The surface this antibody Fv covers is a patch of short strands and loops on a lipoyl-binding domain-containing protein from Bacillota. VH lies mainly over a valine-glycine-aspartate-proline stretch, while VL reaches a neighboring loop that carries a glutamine.

Target sequence: MAKYEVNMPKFGATMEDGEIVEWYKNVGDPVKKGDKLCSIMTEKLTNDLEAMHDGTLTEISTQVGEKANCGDIIGYIED

Starting design: VH: QVQLKQSDAELVKPGASVKISCKASGYTFTSYAIHWVKQKPEQGLDWIGYINPSSGDTKYNEKFKDKVTLTADKSSSTASMHLNSLTSEDSAVYFCKRFSAYHHYWGQGTTLTVSS VL: DILMTQSHKFMSTSVGDRVSITCKASQDIKNYLAWYQQKPGRSPKVLIYSASNRATGVPDRFTGSGSGTDFTLTISNVQSEDLTDYFCQQSNSLPFTFGVGTKLELK

Here is the predicted structure of the unmutated complex.
Amino acid sequence: MAKYEVNMPKFGATMEDGEIVEWYKNVGDPVKKGDKLCSIMTEKLTNDLEAMHDGTLTEISTQVGEKANCGDIIGYIED
Amino acid sequence: QVQLKQSDAELVKPGASVKISCKASGYTFTSYAIHWVKQKPEQGLDWIGYINPSSGDTKYNEKFKDKVTLTADKSSSTASMHLNSLTSEDSAVYFCKRFSAYHHYWGQGTTLTVSS
Amino acid sequence: DILMTQSHKFMSTSVGDRVSITCKASQDIKNYLAWYQQKPGRSPKVLIYSASNRATGVPDRFTGSGSGTDFTLTISNVQSEDLTDYFCQQSNSLPFTFGVGTKLELK
């Protein structure tokens, strides 16, 4: 059994943080690698974060409307 | 449209087991968890657990781990909750639901009555 | 487990009034709070998600506010169909937990 961090990505060299606009998946939901997890707004763009692992989304740590710094844990996927 | 259709009300005797079903339609069954909730009058609601219908992975509220077993059948798009060793404390309305930040879909509820 | 407390089980109001229903969490749940309406014999209906976002089709008279531990559902211009049960639910951590509800009654 493995537990994978979902981290706020860095979409560009100048990005410091992002705001969660929408979560497409919720706690308990199946995820497959490549599935869209959430939408993230930055100073320059809004882009989707895709799952990097198959499993179950077991935790959301950063809610819609909140910001997280690049690299921060925003959720967990467990297999 | 998204629907969760639950099985009919049950009247059962203490000590028996029962299976409550929840048939999903209008979306890809294997893309979202099915959660279960118990509601007793005057006592409010208890979250029972969820099942990931793609993998069969489950998570249970500790209160229910020895009472409840959750399953999912992909071929029929049906999640089921098995309750064992029934007592009068299990008499309640049981709901299945799909938790979503933007759309919360509830089944219509299944009334379970445990009576001598 | 996170305890969700609704301090008033019953509240009396009149059609046209403004009423506020409160919910307190026993620890920080950020904005992971939903408000539900439930009519007798029916399944719950979500009104507010993420503490302050109105669900699809919910009238503007329903407003959610608060974060952290203290949350409020405000109903402006109460209508007769609003005289029913309201409860909160946290989804910050498992097990998900619910308030016991507040019944809104005609004064």

Numbering runs sequentially along each chain rather than following an antibody scheme, and binder residues are labeled VH or VL. Every structure here is a computed model of the complex, so the binding outcomes are predictions, not measurements. Each step makes one mutation in the current lead, which at first is the starting design.

## Step 1: VH Y50P

VH Tyr50, in CDR-H2, rests against the target's Gly28 and Thr56. With proline there, the design scores far below the current lead, which stays in place. No reliable pose emerges, so there are no new contacts to read. Proline removes both the broad ring and a backbone NH, so it could plausibly cost target contact and local structure together.

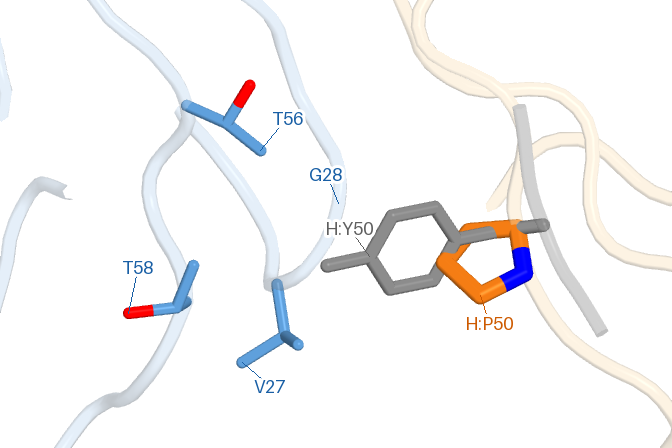
VH Y50P near target Val27, Gly28, Thr56 and Thr58, with the old side chain in gray, the new one in orange and target residues in blue. Dashes in these pictures mark polar contacts in a single prediction; some don't hold up in repeat predictions, and the text doesn't count them.

## Step 2: VL I29V

VL Ile29 belongs to CDR-L1 but has no consistent contact with the target. Shortening it to valine scores level with the current lead and is not kept. Valine makes no lasting contact either, and such a similar side chain probably supports the loop in much the same way.

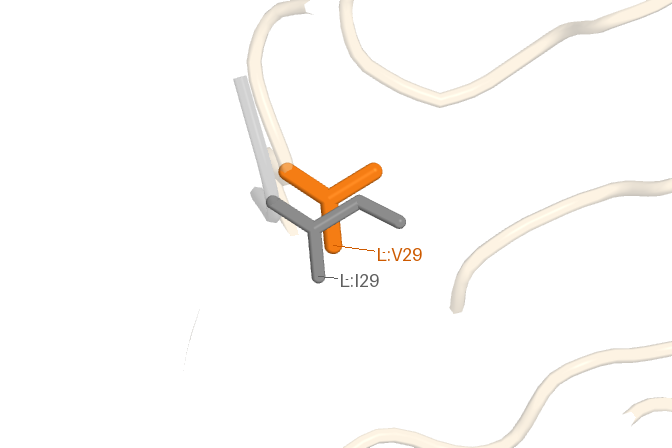
VL I29V, with no target residue near enough to be drawn.

## Step 3: VH Y50N

This time VH Tyr50, lying against target Gly28 and Thr56, becomes asparagine. The variant scores far below the current lead and is dropped. Again the binder finds no dependable pose. Asparagine keeps a normal backbone, which suggests that losing the large ring is damaging in itself.

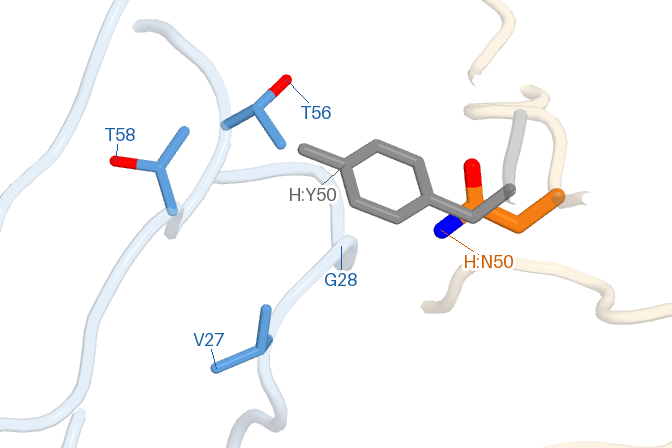
VH Y50N beside target Val27, Gly28, Thr56 and Thr58.

## Step 4: VL N31K

VL Asn31, in CDR-L1, hydrogen-bonds to the backbone of target Val64. Lysine in its place scores above the current lead and is carried forward. Yet the hydrogen bond is gone and VL Lys31 has no stable target contact, so the contacts don't explain the gain. A positive charge may suit a region with target Glu66 nearby, but that is a guess.

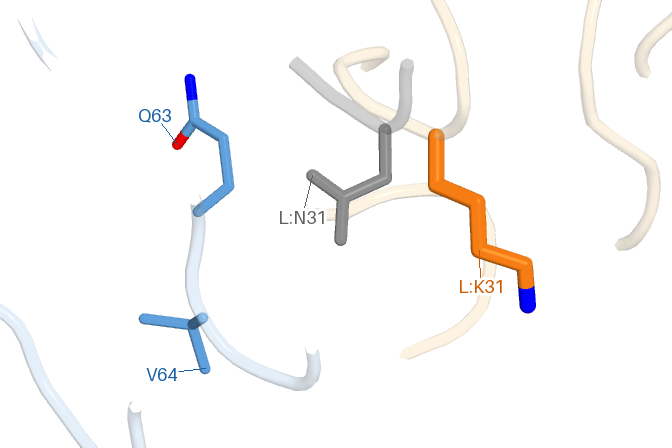
VL N31K with target Gln63 and Val64.

## Step 5: VH N52W

VH Asn52 does two jobs in CDR-H2, touching target Pro30 and hydrogen-bonding to target Thr56. The tryptophan version scores far below the current lead, so asparagine stays. The model gives no trustworthy pose. A bulky indole probably cannot fit where the small amide sits, nor reproduce its hydrogen bond.

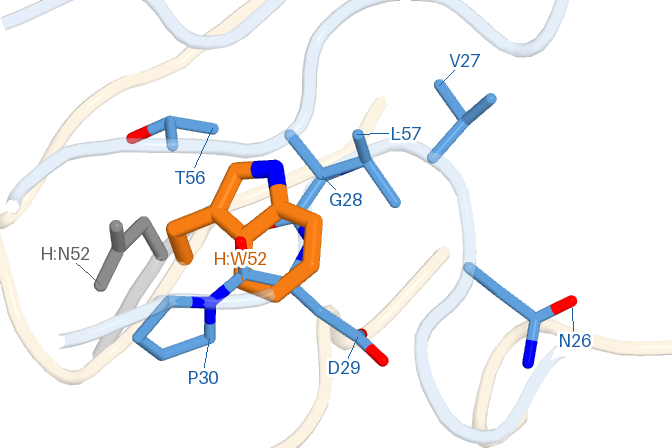
VH N52W, laid onto the earlier design's pose, among target Asn26 through Pro30, Thr56 and Leu57.

## Step 6: VH S54D

VH Ser54, further along CDR-H2, touches target Pro30. Changing it to aspartate gives a design that scores above the current lead and replaces it. VH Asp54 keeps the Pro30 contact and adds a salt bridge to target Lys32. The likely advantage is that a side chain only a little larger gains a charged partner without giving anything up.

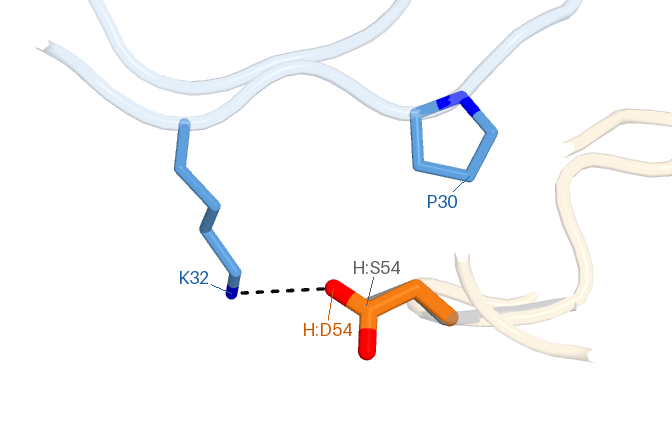
VH S54D next to target Pro30 and Lys32.

## Step 7: VH I51Q

VH Ile51 only grazes target Gly28. Glutamine here scores neither above nor below the current lead, and isoleucine is retained. The new side chain has no regular contact with the target. Although its neighbors on both sides touch the target, this position seems to contribute little directly.

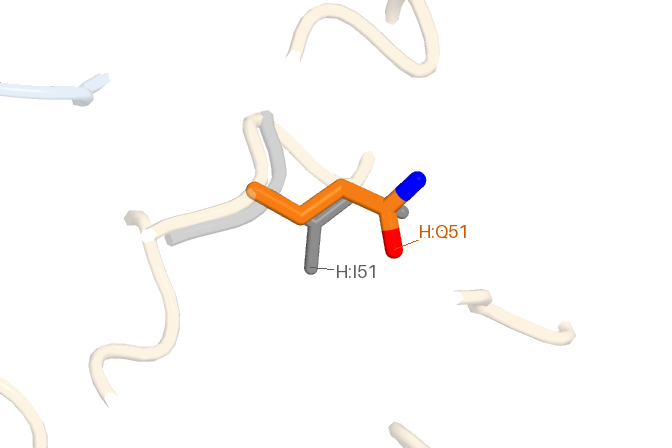
VH I51Q, with no target residue within drawing range.

## Step 8: VL Y32F

VL Tyr32, in CDR-L1, leans on target Gln63, and phenylalanine removes just its hydroxyl. The result scores above the current lead and takes over.

VL Phe32 now lies along target Ile60, Ser61, Thr62 and Gln63. Around it, VL Lys30 regains the hydrogen bond to the target's Ser61 backbone seen in the starting design, while VL Lys31 touches target Gln63 and forms a backbone hydrogen bond with target Glu66. VL Ser91 loses a backbone hydrogen bond to target Gln63. Without a hydroxyl to accommodate, the ring can probably settle closer and bring the rest of CDR-L1 with it.

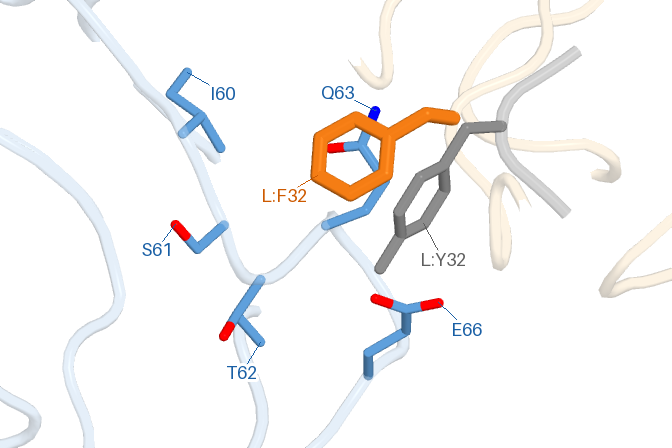
VL Y32F alongside target Ile60, Ser61, Thr62, Gln63 and Glu66.

## Step 9: VH A101S

VH Ala101, in CDR-H3, sits against target Glu22. Serine scores on a par with the current lead and is not adopted. It hydrogen-bonds to the backbone of target Trp23 in place of the Glu22 contact. A new hydrogen bond often just repays the cost of pulling polar groups out of water, which may be the case here.

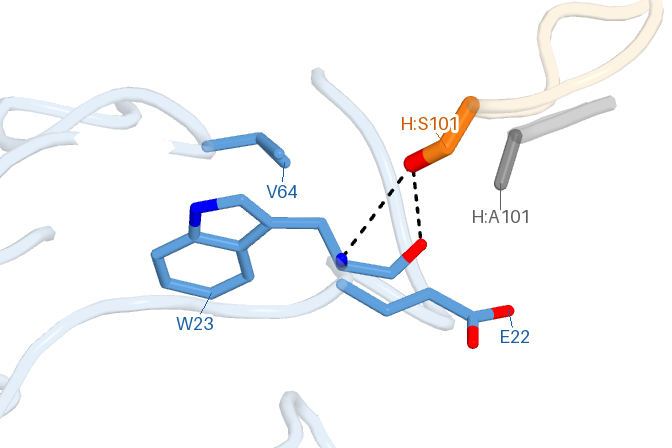
VH A101S near target Glu22, Trp23 and Val64.

## Step 10: VH K59R

VH Lys59, at the end of CDR-H2, brushes target Glu78. With arginine, the design scores about even with the current lead, so lysine remains. VH Arg59 does reach target Thr58 and forms a salt bridge with target Glu78. The pair may be too exposed to water to add much, and the position was already positively charged.

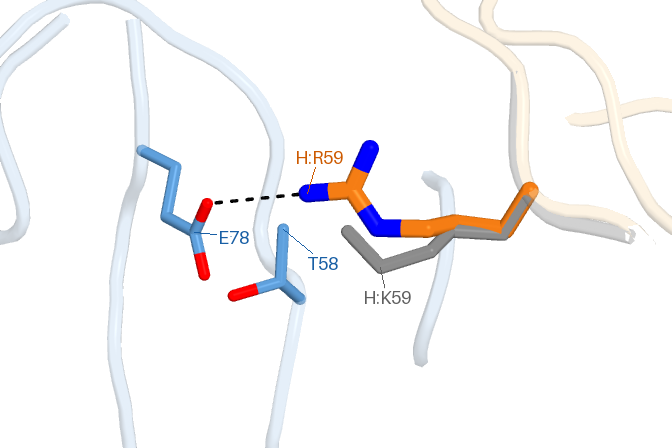
VH K59R with target Thr58 and Glu78.

## Step 11: VH Y102R

VH Tyr102, in CDR-H3, rests on target Glu22 and hydrogen-bonds to it. Arginine scores above the current lead, and this design becomes the new one. VH Arg102 still lies against Glu22, but now forms a salt bridge with it. Unlike step 10, this mutation introduces a charge where there was none, facing a carboxylate already in close contact, which probably explains the benefit.

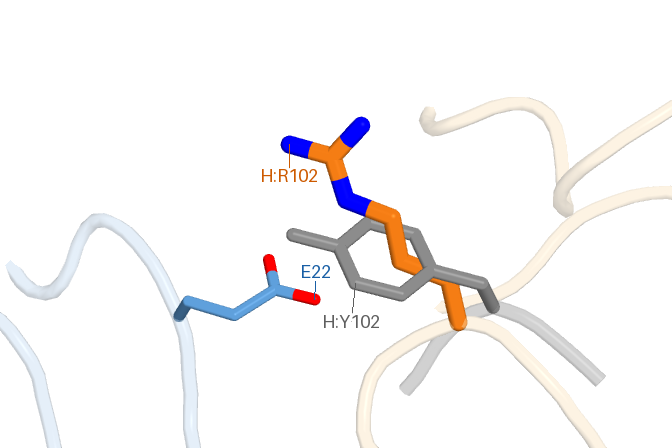
VH Y102R facing target Glu22.

## Step 12: VL F32L

VL Phe32 spans target Ile60 through Gln63. Leucine, also hydrophobic but smaller and branched, scores far below the current lead and is discarded. It reaches only Gln63, and neighboring VL Lys31 loses its contacts with target Gln63 and Glu66, including the backbone hydrogen bond. Hydrophobicity alone seems insufficient: a flat ring probably fits this stretch and helps hold CDR-L1 against it.

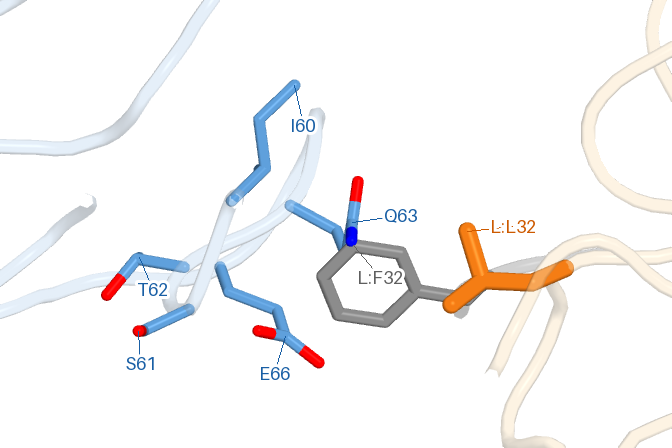
VL F32L by target Ile60, Ser61, Thr62, Gln63 and Glu66.

## Step 13: VH Y50H

In the current lead, VH Tyr50 covers target Val27 and Gly28. Histidine offers a smaller, more polar ring. It scores far below, and tyrosine stays. VH His50 only skims those two residues, and two other hydrogen bonds disappear: VH His35 to the target's Val27 backbone, and VH Asp57 to target Thr56. Glycine's lack of a side chain leaves a flat spot that a larger ring probably fills better, steadying the bonds on either side.

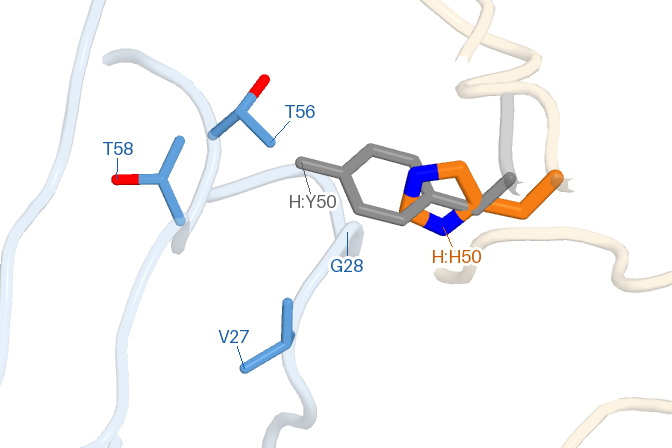
VH Y50H over target Val27, Gly28, Thr56 and Thr58.

## Step 14: VH Y50N

Asparagine again replaces VH Tyr50 over target Val27 and Gly28, now in a lead carrying the mutations kept since step 3. Once more it scores far below the current lead and is set aside. This time there is a pose, in which VH Asn50 hardly reaches either residue. The same VH His35 and VH Asp57 hydrogen bonds are lost, as is a contact between VL Lys30 and target Glu66. The gains elsewhere apparently cannot make up for the missing ring.

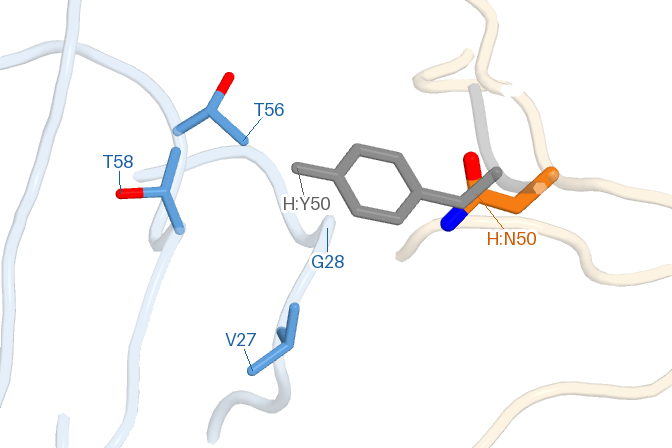
VH Y50N in the later design, with target Val27, Gly28, Thr56 and Thr58.

## Step 15: VH N52P

VH Asn52 still touches target Pro30 and hydrogen-bonds to target Thr56. Substituting proline scores below the current lead, which is unchanged. VH Pro52 keeps the Pro30 contact but has no side-chain group to bond with Thr56, and VH Asp57 loses its own bond to that threonine. Together with the tryptophan result, this suggests the site needs both compact size and a hydrogen-bonding group.

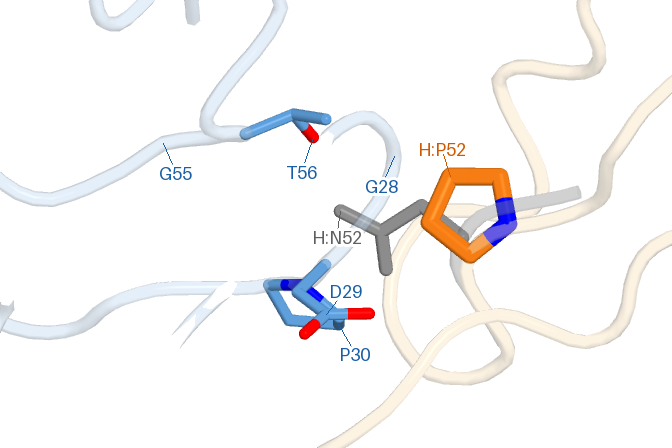
VH N52P amid target Gly28, Asp29, Pro30, Gly55 and Thr56.

## Step 16: VH S31F

VH Ser31, in CDR-H1, makes a backbone hydrogen bond with target Lys25. The phenylalanine variant scores below the current lead and goes no further. The bond survives and the ring gains nothing, so the contacts do not account for the drop. One possibility is that a large hydrophobic group is left exposed to water.

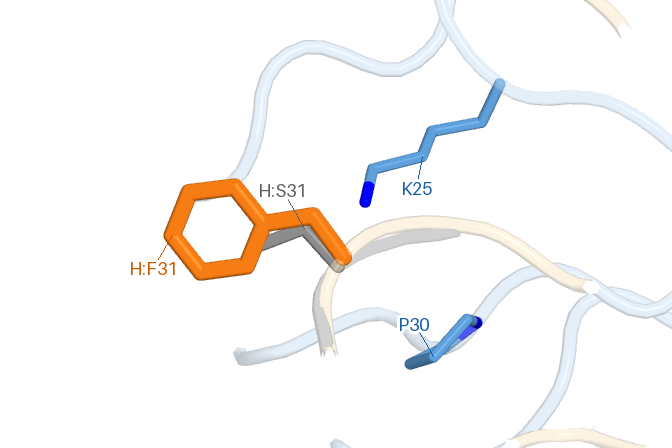
VH S31F near target Lys25 and Pro30.

## Step 17: VH S55Q

VH Ser55, in CDR-H2, has only a glancing contact with target Thr56. Lengthening it to glutamine scores much the same as the current lead, so serine is kept. VH Gln55 lightly brushes target Gly55 and Thr56. The position probably sits at the rim, where a longer polar side chain has room but no firm partner.

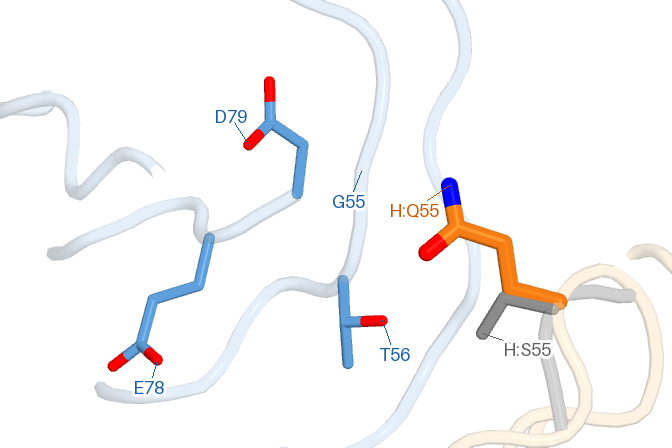
VH S55Q with target Gly55, Thr56, Glu78 and Asp79.

## Step 18: VL S50L

VL Ser50, in CDR-L2, nestles against target Gln63 and Val64. Leucine here scores far below the current lead and is rejected. It touches the same two residues, but VL Lys30 and VL Lys31 both lose hold of target Glu66, backbone hydrogen bond included. The extra bulk likely acts as a wedge, pushing CDR-L1 away from that part of the target.

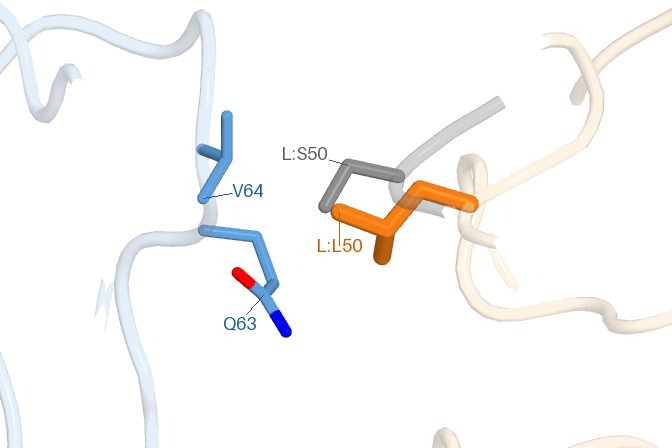
VL S50L against target Gln63 and Val64.

## What this target wants from a binder

The best design overall is the lead from step 11. It combines VH S54D and Y102R with VL N31K and Y32F, scores far above the starting design, and has a confidently predicted interface.

Final design: VH: QVQLKQSDAELVKPGASVKISCKASGYTFTSYAIHWVKQKPEQGLDWIGYINPDSGDTKYNEKFKDKVTLTADKSSSTASMHLNSLTSEDSAVYFCKRFSARHHYWGQGTTLTVSS VL: DILMTQSHKFMSTSVGDRVSITCKASQDIKKFLAWYQQKPGRSPKVLIYSASNRATGVPDRFTGSGSGTDFTLTISNVQSEDLTDYFCQQSNSLPFTFGVGTKLELK

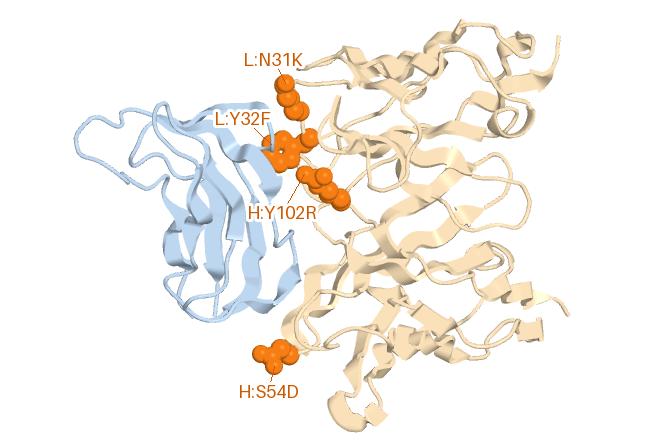
The whole final complex, with the target in pale blue, the binder in pale orange and side chains that differ from the start as orange spheres.

On VH, the predictions favor a large aromatic ring at position 50 over target Val27 and Gly28, where tyrosine beats every replacement tried. Position 52 favors a compact hydrogen-bonding residue, with asparagine joining VH Asp57 at target Thr56. Opposite charges help at two flanking sites: VH Asp54 for target Lys32 and VH Arg102 for target Glu22.

On VL, they favor phenylalanine at position 32 along target Ile60 to Gln63, lysine at 31 near target Glu66, and a small residue at 50 beside target Gln63 and Val64. VL Phe96 and VH His35 also contact target Val27, though neither is varied here.

The predictions argue against shrinking the rings at VH 50 or VL 32, putting proline at VH 52, or adding bulk at VH 31, VH 52 or VL 50. The mutations tried at VL 29 and VH 51, 55, 59 and 101 make little difference, even where they add a hydrogen bond or salt bridge. Several of the largest predicted losses come with broken contacts at neighboring residues, so judge a mutation by what happens around it as well as by what it touches.